# Shaping a helical minibinder against TrkA

The target is the potassium transporter protein TrkA from Actinomycetota, possibly a single domain of it.

Target sequence: MKETSLPGVGVQYEFTTSKGRRIGVVHHHSGRRELFMCSPDDPDAATLTVRLDEEDAFALGEALDVPQVVESVSPAMYEVEGLVFEWIPITDESPADGKTIGDLRIRTETGSNVVAVLRESGPTPAPGPDFRLGVGDTLVVAGTREGIEAISGLVDGDDTAG

Starting binder: MSLREILEAMEREVDKVSPGKAYDILYSSGLVVLETIRRYGKNSPEAREAVRIYRRIRRKYYELLRRQ

Structure prediction before any mutation:
Amino acid sequence: MKETSLPGVGVQYEFTTSKGRRIGVVHHHSGRRELFMCSPDDPDAATLTVRLDEEDAFALGEALDVPQVVESVSPAMYEVEGLVFEWIPITDESPADGKTIGDLRIRTETGSNVVAVLRESGPTPAPGPDFRLGVGDTLVVAGTREGIEAISGLVDGDDTAG
Amino acid sequence: MSLREILEAMEREVDKVSPGKAYDILYSSGLVVLETIRRYGKNSPEAREAVRIYRRIRRKYYELLRRQ
Repeated sequence: MKETSLPGVGVQYEFTTSKGRRIGVVHHHSGRRELFMCSPDDPDAATLTVRLDEEDAFALGEALDVPQVVESVSPAMYEVEGLVFEWIPITDESPADGKTIGDLRIRTETGSNVVAVLRESGPTPAPGPDFRLGVGDTLVVAGTREGIEAISGLVDGDDTAG
Repeated sequence: MSLREILEAMEREVDKVSPGKAYDILYSSGLVVLETIRRYGKNSPEAREAVRIYRRIRRKYYELLRRQ
């Protein structure tokens, strides 16, 4: 993708398709976009120019990406088999009450990711190891079935934390 | 609280934290999108909305990197 500053106008983004067509977008400072396509016989001559407002650009991007939603997120995450997503509430008498995520060693002991901690005030995304847990919190976690079961054991006080 | 609400919170936070934390938020938002797809289907309105939010999170992340 080639990016060109257009002083007083905006920024131009362009590329050449695998079939040799030059396509680009001028992103105006106003927020308006102009989609252009150049002649195969003259790559400097636009044969099509379409004005897109912000809503139009969003709709076009969605249409272009629809068949490849998973690939847009991440190729590595696309290949994660056996991924389990679980909501684990911290209840009364939990050993996790008053401890940090780091104290429980969730990532190192289970290989699991704490996606968020939910509490009455709202979610805390991607909490760090210093985030302190309490009764009423819910852990949103992602990992293998075995890892999720191990987290449940840590929260519930189960000796079989595996 | 729904998967969409978690994504919306991620969108609000991603450009207000350090680049390392912002990367963690972006990574976790991808996991939420994958779970949304698993629950509702690849072509569901829920999955489409999750992807829209994810793309905004990703844009904010790269804008944050440019400001560093």

The binder has 68 residues in three helices. Helix 1 lies against the target's Trp87, Leu118, Pro123, Pro125 and Val140. Helix 2 covers the target's Met77, Phe85, Asn113 and Val115, while helix 3 meets its helical region around Phe58, Asp65, Val69 and Val73.

All structures here are computed, so every effect on binding is a prediction, not a measurement. Each variant is built on the current lead, initially the starting design, and compared with it.

## Across the three helices

Does S28K undermine the starting design's predicted binding? Yes, severely. The binder's Ser28, on helix 2, hydrogen-bonds to the target's Asn113 and rests against Val115. With lysine there, the complex cannot be modelled reliably. A long, charged side chain probably fits poorly in this enclosed spot.

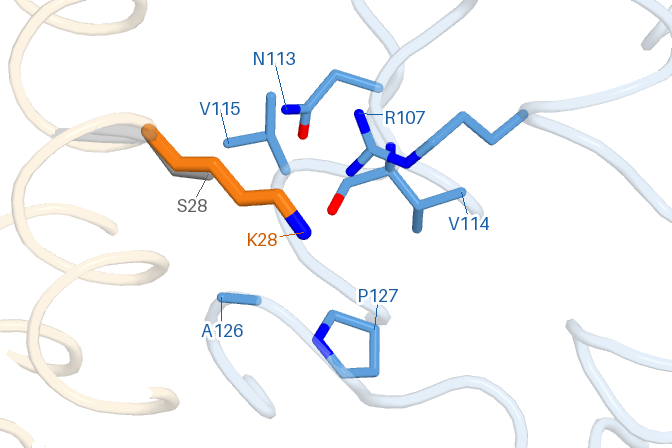
S28K, laid onto the earlier pose near Asn113 and Val115, with the old side chain gray, the new one orange and target residues blue. The close-ups each come from a single predicted structure, whose polar contacts are dashed; the discussion ignores those that don't recur across predictions.

Is the variant with I6V and Y54M a stronger or weaker predicted binder? Weaker. In the lead, Ile6 on helix 1 touches the target's Leu118 and Val140, and Tyr54 on helix 3 touches its Val73. The variant has no dependable placement. Both changes trim a side chain and may loosen the fit, but neither can be blamed individually.

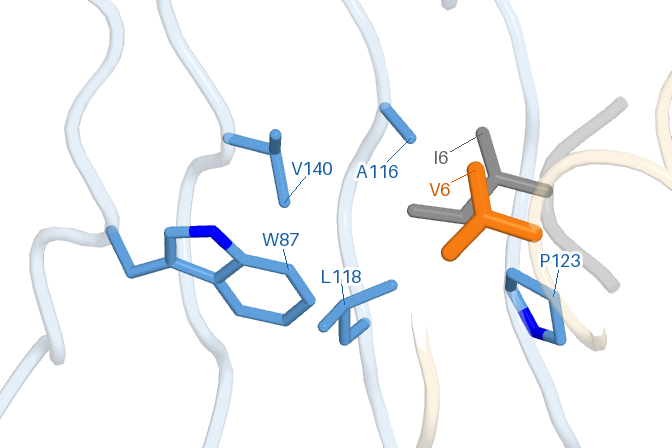
I6V near the target's Leu118 and Val140.

Does Y54F make this a better binder? Yes, by prediction, and it becomes the current lead. The pose shifts: the ring at position 54 moves from the target's Val73 to Val70, and the binder's Leu34 trades the target's Met77 for Tyr78. Removing the hydroxyl while keeping the ring plausibly suits these nonpolar valines.

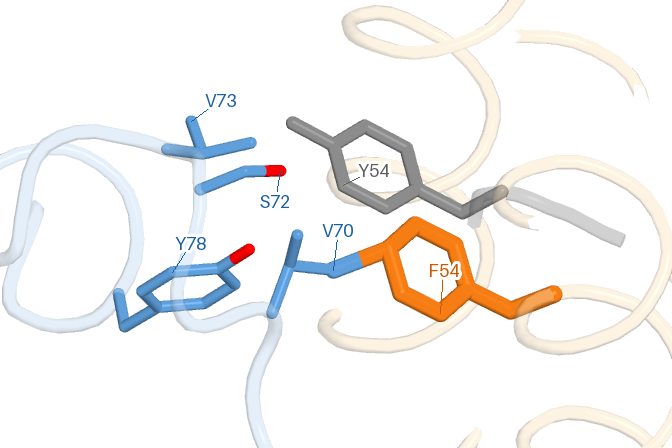
Y54F near the target's Val70 and Val73.

Do R48K and E63R together raise predicted binding? They don't; it stays about flat, and the lead is kept. On helix 3, Arg48 only grazes the target's Pro67, and lysine finds no lasting partner. Position 63 makes no persistent contact with either side chain, so little is at stake in this pose.

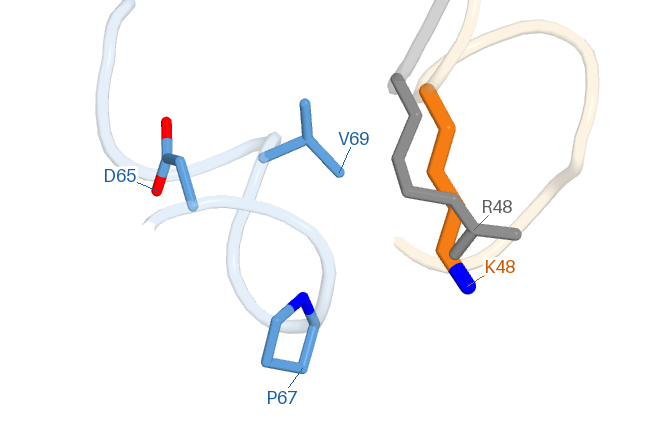
R48K near the target's Pro67.

## Helix 2 and its surroundings

How does E35Q affect binding strength? Predicted strength decreases, so the change is dropped. Glutamate and glutamine at this helix 2 position both lie against the target's Phe85, and the binder's Arg38 even gains a hydrogen bond to the backbone of the target's Leu83. The contacts do not explain the decline.

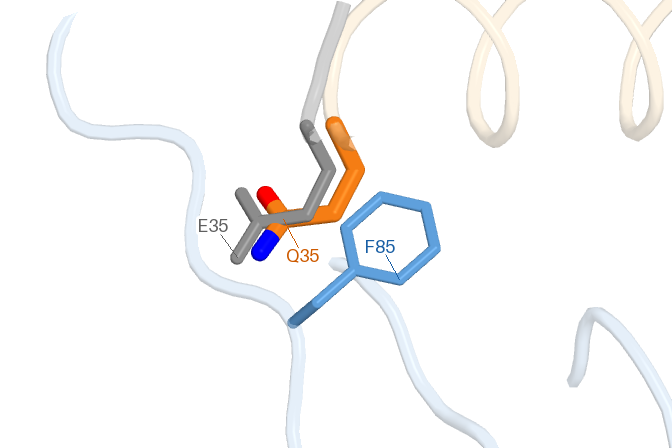
E35Q beside the target's Phe85.

Is K42E predicted to be beneficial, detrimental or neutral? Beneficial, and it joins Y54F in the current lead. Lys42, in the loop after helix 2, has no stable contact, and glutamate merely brushes the target's Val70. The pose shifts, bringing the binder's Leu31 against the target's Asn113. The benefit may be indirect, since the new side chain does so little itself.

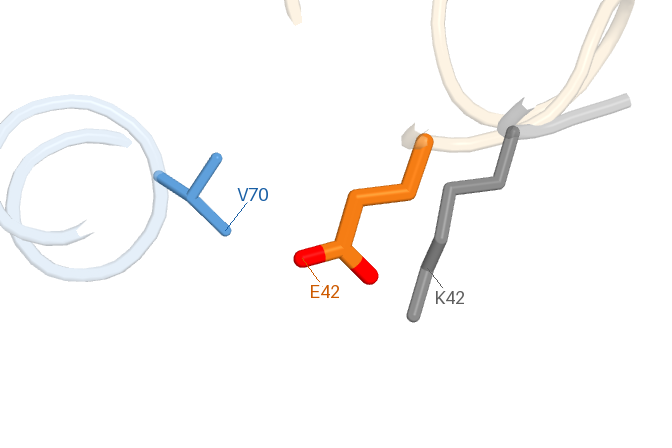
K42E near the target's Val70.

Do E13D and E35F undermine the lead's modelled binding? No, they build on it, and both are carried forward. Position 13 on helix 1 stays against the target's Pro125. Where Glu35 met only the target's Phe85, phenylalanine also covers Leu83 and Val84, a good chemical match for that hydrophobic stretch.

In the shifted pose, the backbone of the binder's Met1 hydrogen-bonds to the target's Trp87. The binder's Leu31 and Leu34 reach the target's Met77, with Leu31 leaving Tyr78. This variant alone cannot divide the credit between its changes.

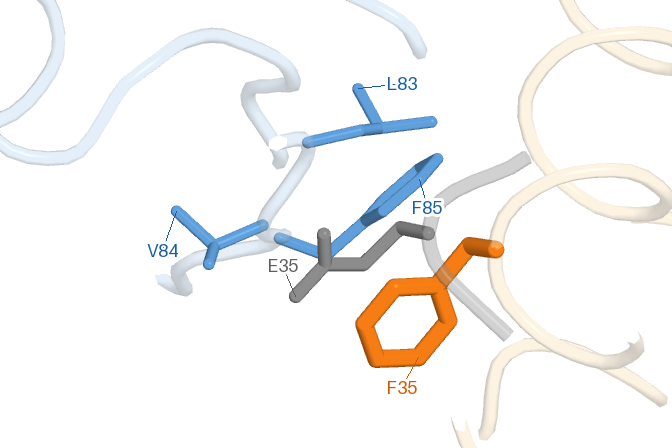
E35F beside the target's Leu83, Val84 and Phe85.

Is the L26K variant stronger or weaker than the current lead? Much weaker, as modelled, so it is set aside. Leu26 on helix 2 sits against the target's Val73, which lysine fails to hold. The binder's Tyr27 also loses that valine, and its Phe35 slips off the target's Leu83 and Val84. Replacing a hydrophobic contact with a charge appears to unsettle the helix along its length.

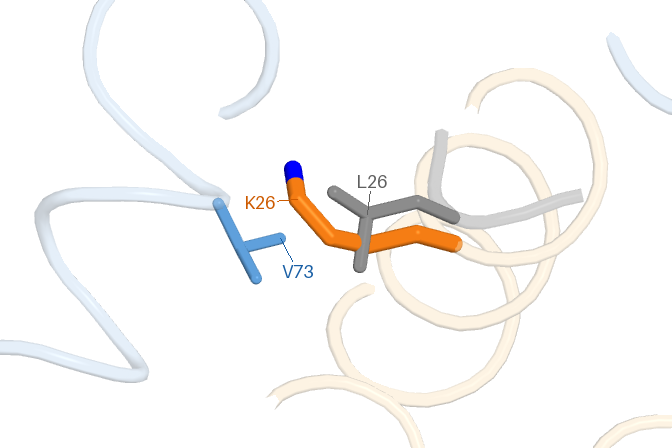
L26K near the target's Val73.

Do L31Y and R55K make a better binder? No, the prediction is for a far worse one, and the lead stands. Tyrosine keeps Leu31's contacts with the target's Met77 and Asn113 and adds Ala142, but the pose moves and the binder's Tyr27, Leu34 and Phe54 lose contacts.

On helix 3, Arg55 forms a salt bridge with the target's Asp65 and a hydrogen bond to the Gly61 backbone. Lysine keeps neither, perhaps because it lacks arginine's broad, branched tip. Either change could be responsible.

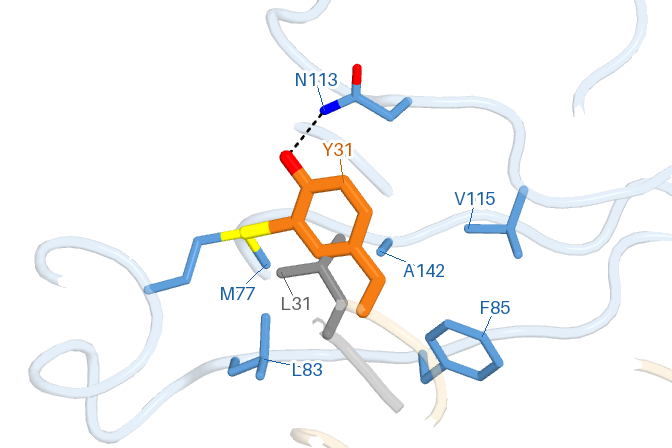
L31Y among the target's Met77, Asn113 and Ala142.

Do L34I and R38M raise predicted binding? They don't; they lower it sharply and are discarded. Leu34 nestles among the target's Met77, Tyr78 and Leu83, and isoleucine loses Tyr78. Arg38 hydrogen-bonds to the target backbone at Tyr78 and Val80, whereas methionine can only lean on Leu83. The binder's Phe35 loses contacts too. Altered shape and missing hydrogen bonds may both contribute.

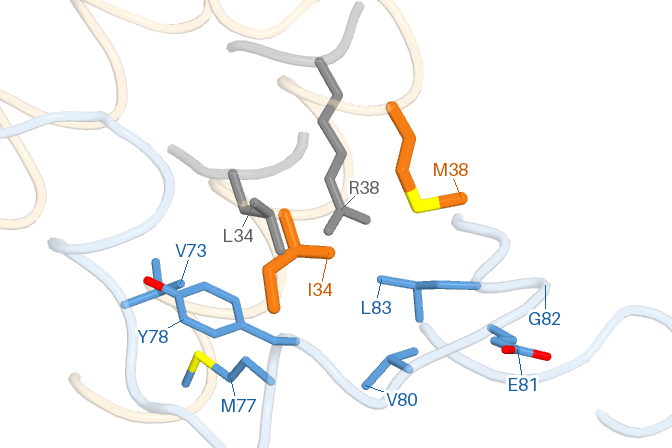
L34I and R38M near the target's Met77, Tyr78, Val80 and Leu83.

## Helix 1 and the adjoining face of helix 2

What does M1Q do to binding strength? It is predicted to be essentially unaffected, so Met1 stays. Glutamine at the binder's N-terminus loses the target's Pro123 but keeps Leu118 and the hydrogen bond to Trp87. That bond comes from the binder's backbone, which may explain the tolerance.

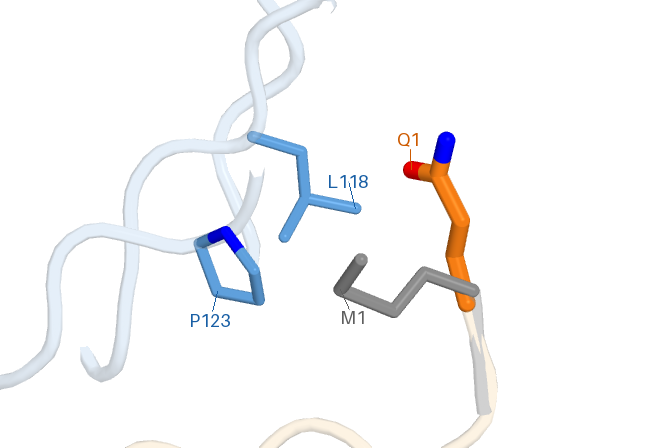
M1Q near the target's Leu118 and Pro123.

Is S28N beneficial, detrimental or neutral? Neutral in the prediction, and the lead keeps serine. Ser28 now touches only the target's Val115. Asparagine retains that contact and hydrogen-bonds to Asn113, while the binder's Leu31 exchanges the target's Asn113 for Leu83. Unlike lysine, a compact uncharged residue seems to fit, though the added bond brings no net gain.

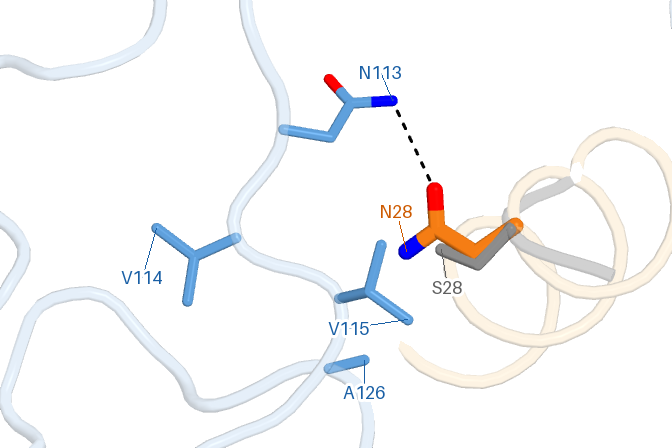
S28N beside the target's Asn113 and Val115.

Does A9E undermine the lead's predicted binding? Yes, so it is not adopted. Ala9 on helix 1 touches the target's Pro123, and glutamate extends to Pro125 as well. Elsewhere, the binder's Tyr27 and Arg48 lose the target's Val73 and Phe58, respectively. Proline rings offer a carboxylate no charged partner, which may make the wider contact a poor bargain.

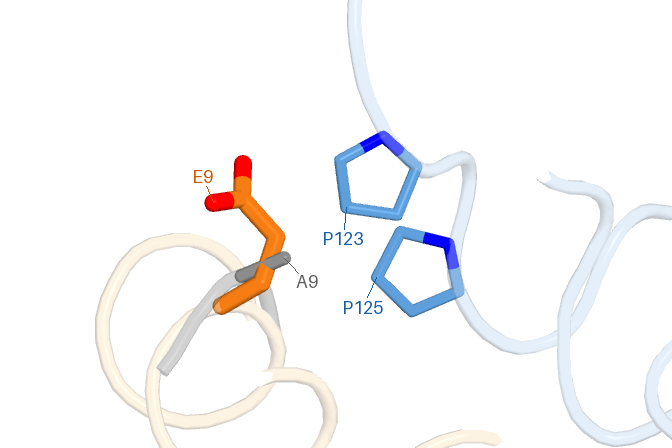
A9E beside the target's Pro123 and Pro125.

Is the D13E variant a stronger or weaker predicted binder? Neither; it is about on par, and the lead retains Asp13. Aspartate rests on the target's Pro125, while the restored glutamate only skims it. Since this reversal costs nothing evident, the earlier joint gain most likely comes from E35F.

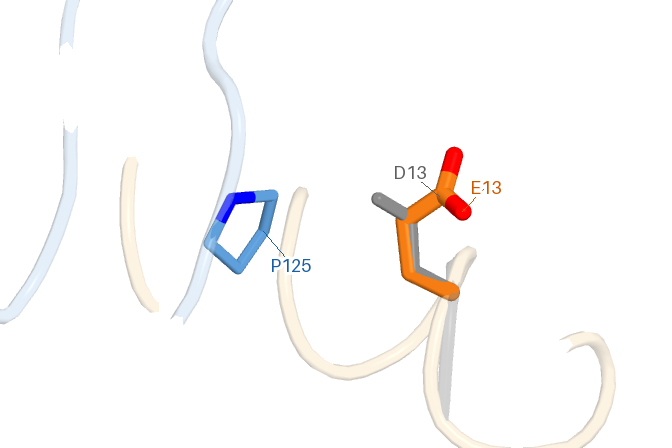
D13E near the target's Pro125, with the old binder laid onto the new pose.

Do I6W and V32I make this a better binder? No, a much worse one by prediction, and neither is kept. In the lead, Ile6 meets the target's Val140, and Val32 on helix 2 meets its Phe85. Enlarging both leaves no trustworthy pose. Crowding by the bulky tryptophan is plausible, but its effect is not isolated.

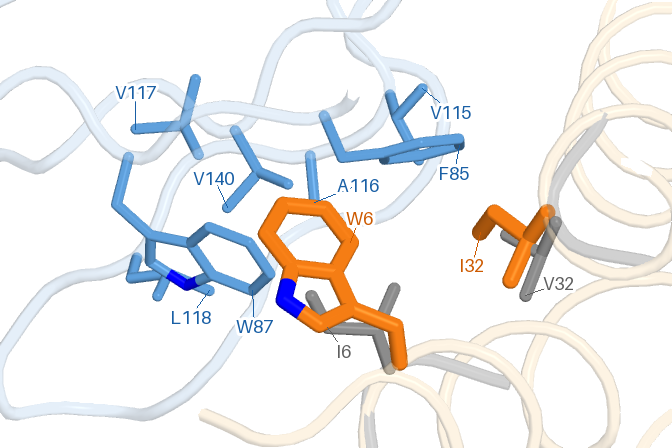
I6W and V32I, laid onto the earlier pose near the target's Phe85, Leu118 and Val140.

Do L3A and I25F raise modelled binding? They don't; it falls steeply, leaving the lead unchanged. Leu3 on helix 1 lies against the target's Phe85 and Trp87, which alanine appears too short to reach. On helix 2, Phe25 keeps isoleucine's contact with the target's Ala126 and adds Pro125. Meanwhile, the binder's Met1 loses its hydrogen bond to the target's Trp87. The lost aromatic contacts are a likely cost, though the new ring may also displace the binder.

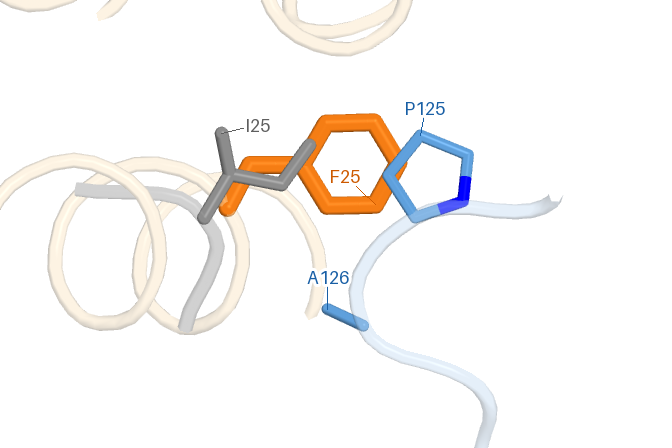
I25F beside the target's Pro125 and Ala126.

How do K21L and L31F affect binding strength? Predicted strength drops greatly, and the variant is set aside. On helix 2, leucine firms up Lys21's faint contact with the target's Ala126. Phe31 gives up the target's Met77 but spreads over Tyr78, Leu83, Phe85, Asn113, Val115 and Ala142.

The pose shifts, and the binder's Met1, Tyr27 and Leu34 lose their holds on the target's Trp87, Val73 and Leu83, respectively. Both variants with a ring at position 31 fare badly, suggesting too much bulk, although each carries another change.

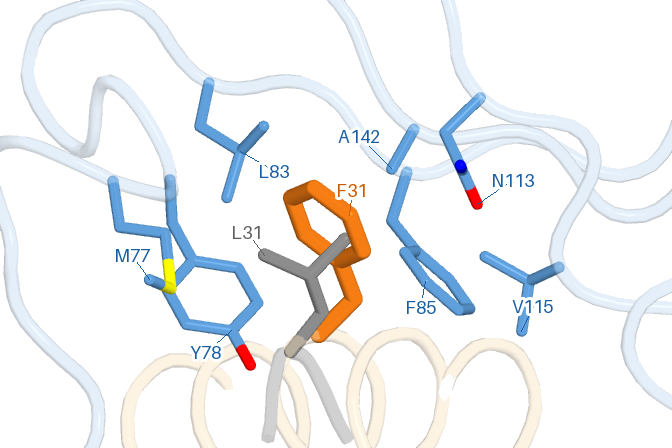
L31F among the target's Met77, Tyr78, Leu83, Phe85, Asn113, Val115 and Ala142.

## The whole interface

The best design carries E13D, E35F, K42E and Y54F. It is predicted to bind far better than the start, with a confidently modelled interface.

Final binder: MSLREILEAMERDVDKVSPGKAYDILYSSGLVVLFTIRRYGENSPEAREAVRIFRRIRRKYYELLRRQ

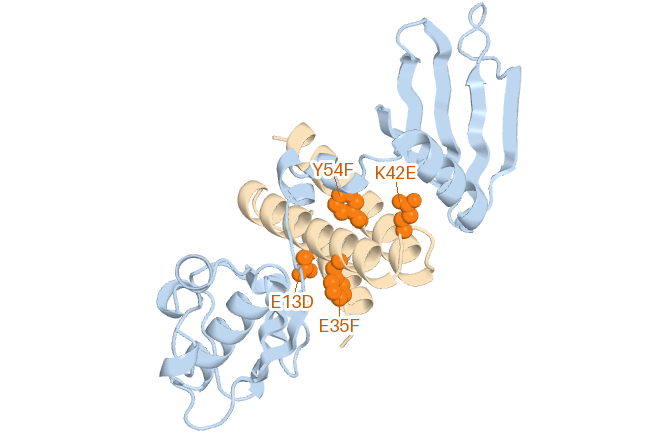
The final complex, with the target pale blue, the binder pale orange and the changed side chains as orange spheres.

The predictions favor a hydrophobic face on helix 2. The binder's Phe35 covers the target's Leu83 to Phe85, its Leu26 meets Val73, and its Leu31 and Leu34 flank Met77. On helix 3, Phe54 is preferred over tyrosine and ends up against the target's Val69 and Val73. Helix 1 contributes the aliphatic Leu3 and Ile6, facing the target's Trp87 and Val140.

Around this core, the favored design keeps Arg38 for hydrogen bonds to the target backbone and Arg55 for the target's Asp65. Like positions 3, 6, 31 and 34, these are tested only in paired changes, so their individual importance is less certain. Binder position 28 suits a small polar residue, position 9 favors alanine over glutamate, and position 42 favors glutamate over lysine. Positions 1 and 13 tolerate the alternatives tried.

The predictions argue against lysine at 26 or 28, glutamine at 35 and, more tentatively, large rings at 6 or 31. A side chain that touches more of the target is a poor trade when it dislodges the rest of the interface.